# An antibody Fv against restriction endonuclease subunit S

The starting design was an antibody Fv modelled against restriction endonuclease subunit S from Cyanophyceae, using a target sequence that may represent a single domain. Every structure and outcome here was predicted, and none was measured.

Target: MALPSNFDDLLNQIGIELNELNSILSQSIKIVRERINLFPENIILMQIYSTLNNYALFAQNTQRRTQEAIEYLANSENISEENIREFGEDLSEQLGRIIEAKIVVNTIRNRLEK

Starting design: VH: QVQLVQSGAEVKKPGASVKVSCKASGYTFTDYLMHWVRQAPGQGLEWMGRIYPGTGYTKYAPRLQDRVTMTRDTSTSTVYMELSSLRSEDTAVYYCARDKLSVPSLDYWGQGTTVTVSS VL: DVVMTQSPLSLPVTLGQPASISCKSSQSVLLLGLVNGLNWFQQRPGQSPRRLIYEASYLASGVPDRFSGSGSGTDFTLKISRVEAEDVGVYYCMQSLQLPFTFGQGTRLEIK

Here is the predicted structure of the unmutated complex.
Amino acid sequence: MALPSNFDDLLNQIGIELNELNSILSQSIKIVRERINLFPENIILMQIYSTLNNYALFAQNTQRRTQEAIEYLANSENISEENIREFGEDLSEQLGRIIEAKIVVNTIRNRLEK
Amino acid sequence: QVQLVQSGAEVKKPGASVKVSCKASGYTFTDYLMHWVRQAPGQGLEWMGRIYPGTGYTKYAPRLQDRVTMTRDTSTSTVYMELSSLRSEDTAVYYCARDKLSVPSLDYWGQGTTVTVSS
Amino acid sequence: DVVMTQSPLSLPVTLGQPASISCKSSQSVLLLGLVNGLNWFQQRPGQSPRRLIYEASYLASGVPDRFSGSGSGTDFTLKISRVEAEDVGVYYCMQSLQLPFTFGQGTRLEIK
């Protein structure tokens, strides 16, 4: 199946941005977990940890949904132009959500490193 | 030496559109957000929106989202802001401003572009 | 939108004396007890804004240490320990926690 050329760009960017988001999440979660071991009664650390894990779940779910959509399109015959357009709009929305998540998580990571 | 160099002054009639450019240099263009902020004569500052040049993803101020479009050209490290259906109240100096992703803030500003909308 | 309110709006100051500007937000701009999304800018006459302070209290590179920022959550202050002639201009606070980013009305600092 041939997808529009901007789909390849969107899929590539989603992959890049998810990899960056997951890297920041791994670093941040590691820092927070180590600090919780040192300060197990710190409620703020537990709140940060919970927030980071929610973003990690978001990243995992987004990667799964994107892969499922790609496989659906690859295995389907006679996909309509409307279905292709709707898929592109969904990819663009997901990319936006990933970027917004990366902004927040990167801000948290930067402050944790200080 | 971070520089943000904007296009020159514009004079427009109501109902027209304007497109202002902001050329970035001295840093990795796709690693930072770019914002647009405007200032009407004798007035304060109003945030218009931001673009992430790595992907072209945009967010606009709700008050302007029907009329503003931000784009970029990564090959020239340039951001564009286009405002349509111009009104006299859109007369302002328009600034681009850089945002370090890890510290949400506007650390470098362009020199400003004066846009005058008059009958 | 988060409303940012500055006071005073006009601030005449004698050279060499301290100055203080207040900025209050209509809701907290503190992220997770970690980061205040609060910034201070200076706009000298005829110039673009210049960042002075980020994250409420961090001095931007190249800004003299007579400038300082303090506060958290909803109440913030910019201080100049000794006002110099070059400090004439308009000062703005801006919150960067939520979109849209929003500015205070500005405080015009003038030398008496």

Binder residues carry H: for the heavy chain or L: for the light chain, and target residues have no prefix. Numbering is sequential along each chain and follows no antibody scheme.

The Fv lay across a mostly helical surface. In CDR-H2, H:Arg50 formed a salt bridge with Glu100, while H:Tyr52, H:Thr55 and H:Tyr57 gathered around Ile99. H:Leu33 and H:Leu101 covered Ile103, and CDR-H3 continued to Thr107 and Asn110. CDR-L1 rested against Ile48, Thr51, Thr107, Ile108 and Arg111, and CDR-L2 met Arg111 and Lys114 at the target's C-terminal end. Each variant was built on and compared with the baseline, meaning the best design up to that point.

## H:Y52W

H:Tyr52 in CDR-H2, which hydrogen-bonded to Glu17 and Lys102 and leaned on Ile99, was replaced with tryptophan. Predicted binding was greatly reduced, and the variant could not be placed reliably on the target. Tryptophan is bulkier and lacks the hydroxyl that can both donate and accept hydrogen bonds, so it probably could not serve both charged partners.

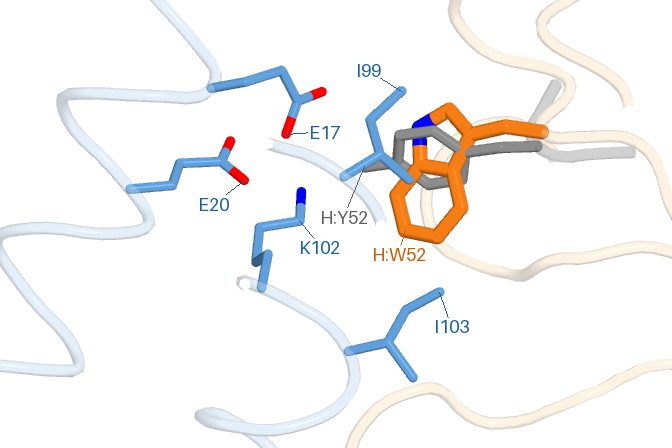
H:Y52W overlaid on the baseline pose near Glu17, Ile99 and Lys102, with the old side chain gray, the new one orange and target residues blue. Throughout, dashed lines are the polar contacts of just the one model drawn; the text follows the consensus of the predictions, so the two can differ.

## L:G33D

Aspartate took the place of L:Gly33, a CDR-L1 residue with no consistent target contact. The result was sharply reduced predicted binding and an uncertain pose. Contacts do not explain this, though the loop may need glycine's flexibility or tolerate charge poorly between its two contacting leucines.

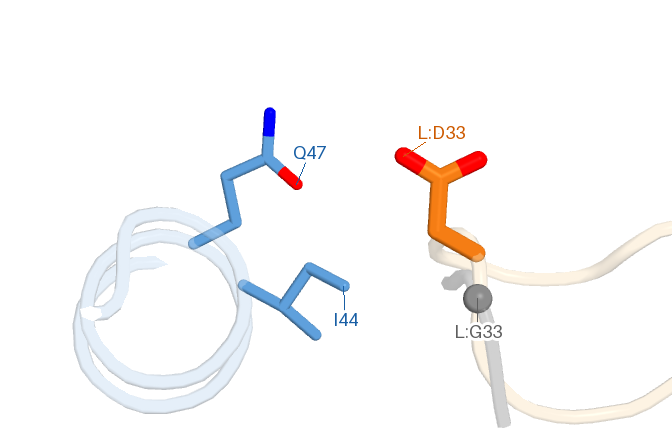
L:G33D with Ile44 and Gln47 of the target.

## H:S102L

In CDR-H3, H:Ser102 lay against Asn110 and was changed to leucine. Predicted binding was much reduced, and no dependable complex emerged. A larger, nonpolar side chain may have fitted poorly against this polar part of the helix.

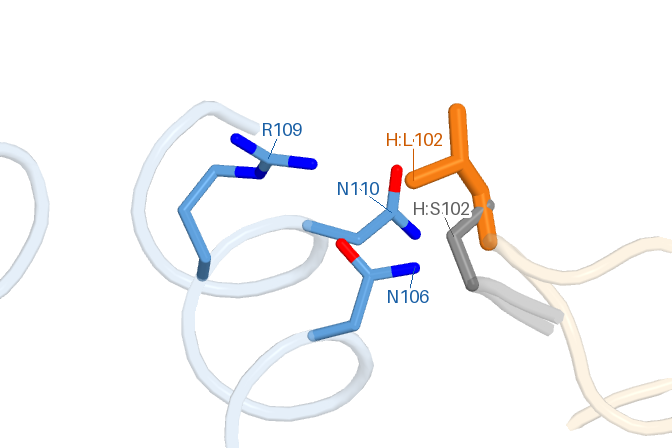
H:S102L overlaid on the baseline pose beside Asn106, Arg109 and Asn110.

## L:Y58D

L:Tyr58 in CDR-L2, which rested on Arg111 and hydrogen-bonded to it, became aspartate. This improved predicted binding, and the variant became the baseline. L:Asp58 formed salt bridges with both Arg111 and Lys114, suggesting that a carboxylate suited this basic end of the target better than an aromatic ring. Elsewhere, H:Ser102 picked up Asn106, and L:Leu31 met Thr107 as L:Val35 left it.

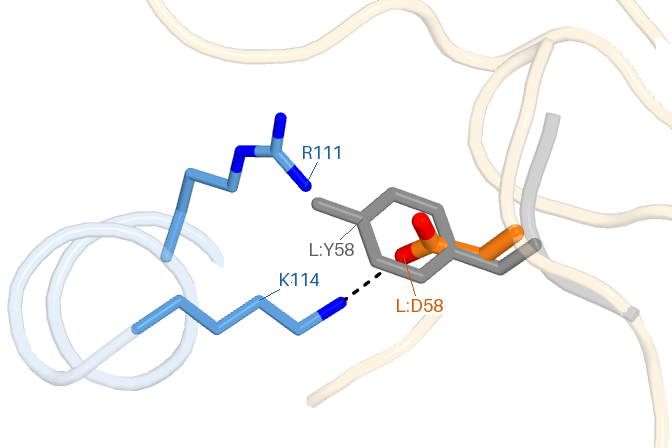
L:Y58D with Arg111 and Lys114.

## H:L33F

Phenylalanine replaced H:Leu33, the CDR-H1 residue covering Ile103. Predicted binding was strongly reduced, leaving no trustworthy pose. Both side chains are hydrophobic, so the likely problem was shape: a rigid ring may not fit where the branched leucine did.

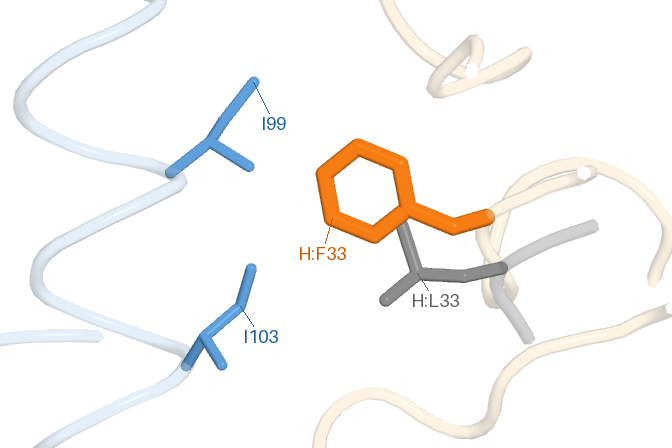
H:L33F with Ile99 and Ile103.

## L:E55L

L:Glu55 in CDR-L2, which formed salt bridges with Arg111 and Lys114 in this baseline, was exchanged for leucine. A large reduction in predicted binding followed, and the Fv had no well-defined position. Leucine cannot form those bridges, and the retained L:Asp58 apparently could not compensate.

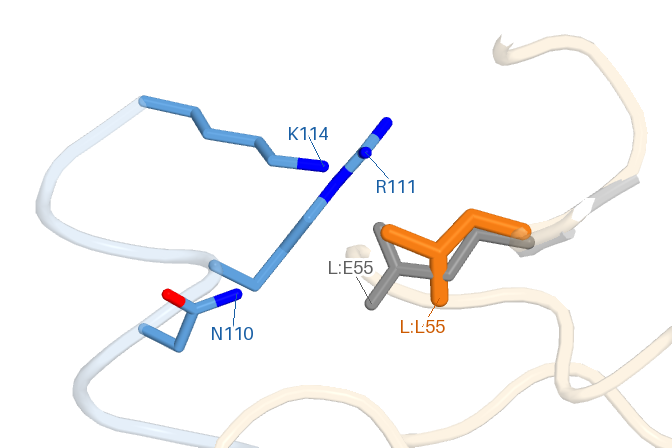
L:E55L overlaid on the baseline pose near Asn110, Arg111 and Lys114.

## H:T55W/H:Y57N

This variant put tryptophan at H:Thr55 and asparagine at H:Tyr57, both in CDR-H2. The threonine had touched Gln13, Leu95 and Ile99, while the tyrosine lay over Gly96, Ile99 and Glu100 and hydrogen-bonded to the glutamate. Together the replacements greatly reduced predicted binding and gave no reliable complex. Tryptophan may have crowded the site, or asparagine may have left the surface around Gly96 uncovered, but their effects could not be separated.

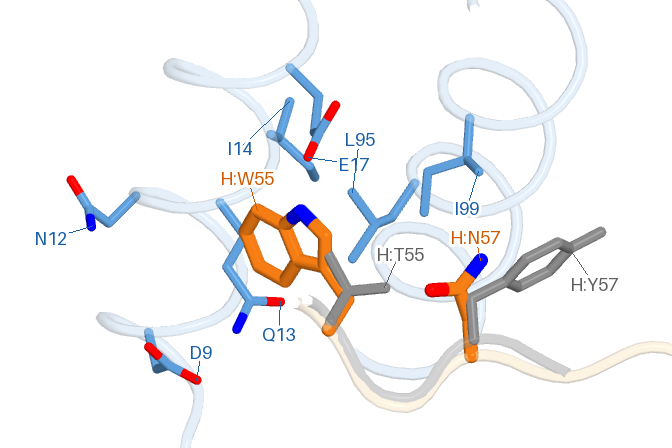
H:T55W/H:Y57N overlaid on the baseline pose near Gln13, Glu17, Leu95 and Ile99.

## H:Y52R/H:P104I

Arginine replaced H:Tyr52, the partner of Glu17, Ile99 and Lys102, and isoleucine replaced H:Pro104, which met Thr107 from CDR-H3. Predicted binding was severely reduced, with the pose unresolved. Arginine removed the tyrosine ring and could have repelled Lys102, while losing proline could have loosened the loop. Either or both may have been responsible.

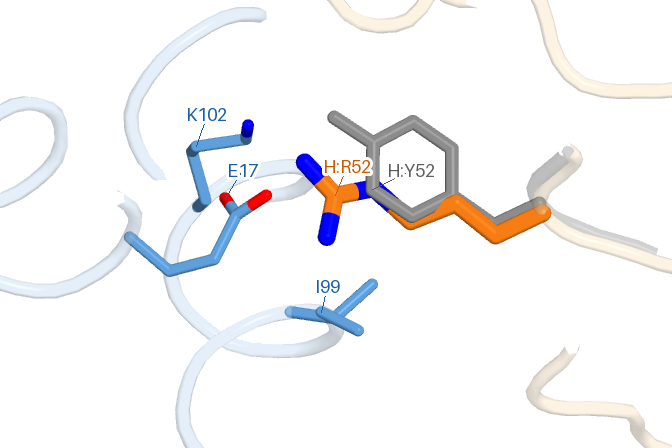
H:Y52R overlaid on the baseline pose with Glu17, Ile99 and Lys102.

## H:S102N

H:Ser102, now touching both Asn106 and Asn110, was changed to asparagine. The variant showed greatly reduced predicted binding and no convincing placement. Asparagine is polar, so hydrophobicity alone could not account for both this and the leucine result. Limited room was the more plausible shared cause.

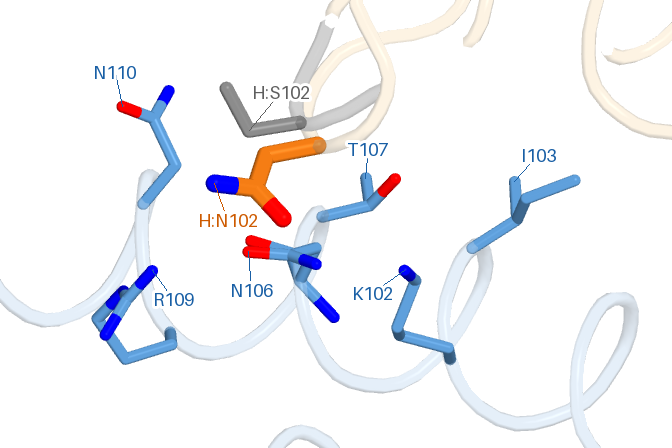
H:S102N overlaid on the baseline pose near Asn106, Thr107 and Asn110.

## H:S102W

Tryptophan was placed at the same serine, beside Asn106 and Asn110. Predicted binding was again much reduced, without a dependable pose. Aliphatic, polar and aromatic replacements had all fared alike, and all were larger than serine, which supported a size limit.

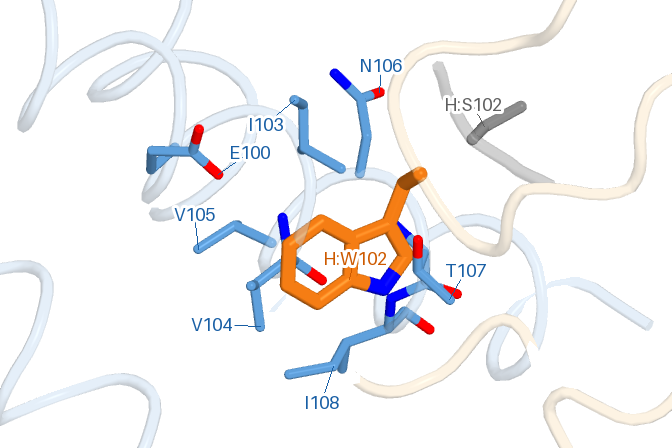
H:S102W overlaid on the baseline pose near Ile103, Asn106 and Thr107.

## H:G54R

H:Gly54 in CDR-H2, which only grazed Gln13, was replaced with arginine. Predicted binding was greatly improved, and H:G54R joined L:Y58D in the baseline. H:Arg54 formed salt bridges with Glu17 and Glu20, and across the interface L:Leu34 gained contact with Leu112. The two glutamates lie about one helical turn apart, within reach of a single long, basic side chain. Pairing with them probably outweighed any repulsion from nearby Lys102.

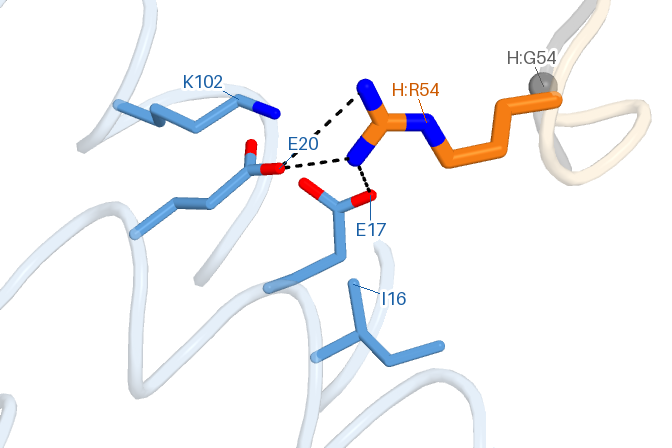
H:G54R with Ile16, Glu17, Glu20 and Lys102.

## H:T55I

Isoleucine replaced H:Thr55 against Gln13, Leu95 and Ile99. Predicted binding was essentially unchanged, so the baseline kept threonine. H:Ile55 touched the same residues, suggesting that the hydroxyl was dispensable. Contacts also shifted in CDR-H3: H:Leu101 met Lys102, and backbone hydrogen bonds linked H:Leu101 to Asn106 and H:Val103 to Thr107. Meanwhile H:Ser102 left Asn106 and Asn110, and H:Pro104 left Thr107, so gains and losses may have balanced.

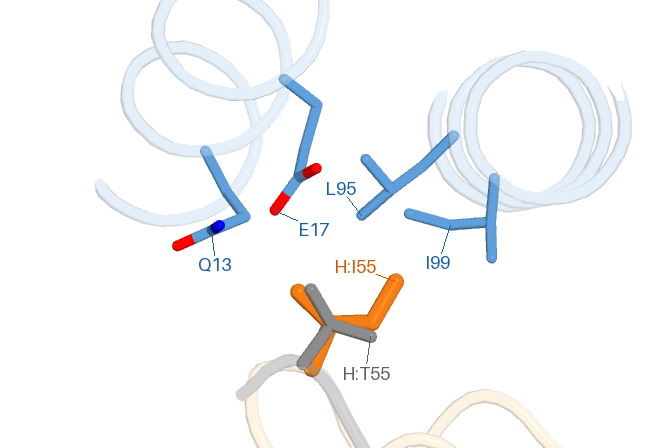
H:T55I with Gln13, Glu17, Leu95 and Ile99.

## L:V35E

L:Val35 in CDR-L1 rested against Arg111 and was changed to glutamate. This strongly reduced predicted binding. L:Glu35 still lay against Arg111 but formed no salt bridge with it. The contacts leave the loss unexplained, although an unpaired charge may have been costly in this hydrophobic loop.

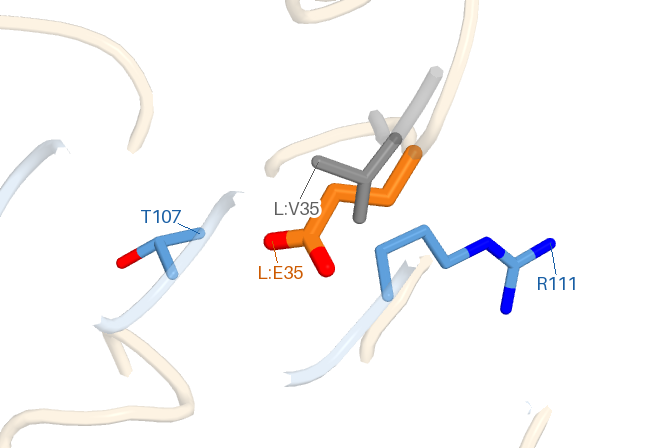
L:V35E with Thr107 and Arg111.

## H:T55V/L:G37L

Valine replaced H:Thr55, which touched Gln13, Leu95 and Ile99, and leucine replaced L:Gly37, a CDR-L1 residue with no persistent target contact. Predicted binding was improved, and both replacements entered the baseline. H:Val55 kept Gln13 and Leu95 but lost Ile99, while L:Leu37 reached Thr107. The added packing may have helped, as may a nonpolar side chain beside Leu95, but neither replacement was tested alone.

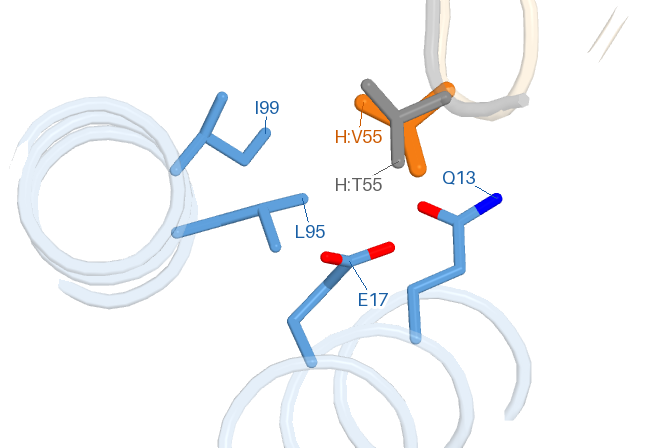
H:T55V with Gln13, Glu17, Leu95 and Ile99.

## H:G54R/H:T55V/L:G37L/L:Y58D

The best design carried these four replacements. Its predicted binding was greatly improved over the start, and its interface was modelled with confidence.

Final design: VH: QVQLVQSGAEVKKPGASVKVSCKASGYTFTDYLMHWVRQAPGQGLEWMGRIYPRVGYTKYAPRLQDRVTMTRDTSTSTVYMELSSLRSEDTAVYYCARDKLSVPSLDYWGQGTTVTVSS VL: DVVMTQSPLSLPVTLGQPASISCKSSQSVLLLGLVNLLNWFQQRPGQSPRRLIYEASDLASGVPDRFSGSGSGTDFTLKISRVEAEDVGVYYCMQSLQLPFTFGQGTRLEIK

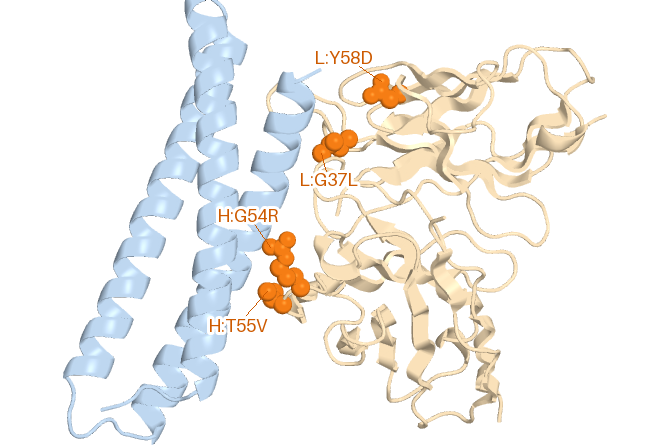
The whole final complex, with the target pale blue, the binder pale orange and the side chains that differ from the start as orange spheres.

## What the target wants from a binder

The predictions favored a hydrophobic center flanked by complementary charges. On the heavy chain, that meant H:Arg54 facing Glu17 and Glu20, with the unvaried H:Arg50 facing Glu100. On the light chain, it meant the acidic pair L:Glu55 and L:Asp58 facing Arg111 and Lys114.

Between these, the favored designs kept H:Tyr52 for its ring and hydroxyl, H:Tyr57 over Gly96, Ile99 and Glu100, and H:Leu33 and H:Leu101 on Ile103. Position H:55 accepted the beta-branched threonine, isoleucine and valine. Aliphatic side chains in CDR-L1 covered the surface around Ile48, Thr107 and Ile108, with L:Leu37 supported only in combination with H:Val55.

The predictions argued against enlarging H:Ser102, placing bulkier aromatics at H:Leu33 or H:Tyr52, and removing the charge of L:Glu55. They also disfavored acids at L:Gly33 and L:Val35. Lying beside a basic target residue was not enough: the added charges that improved predicted binding were those that formed salt bridges.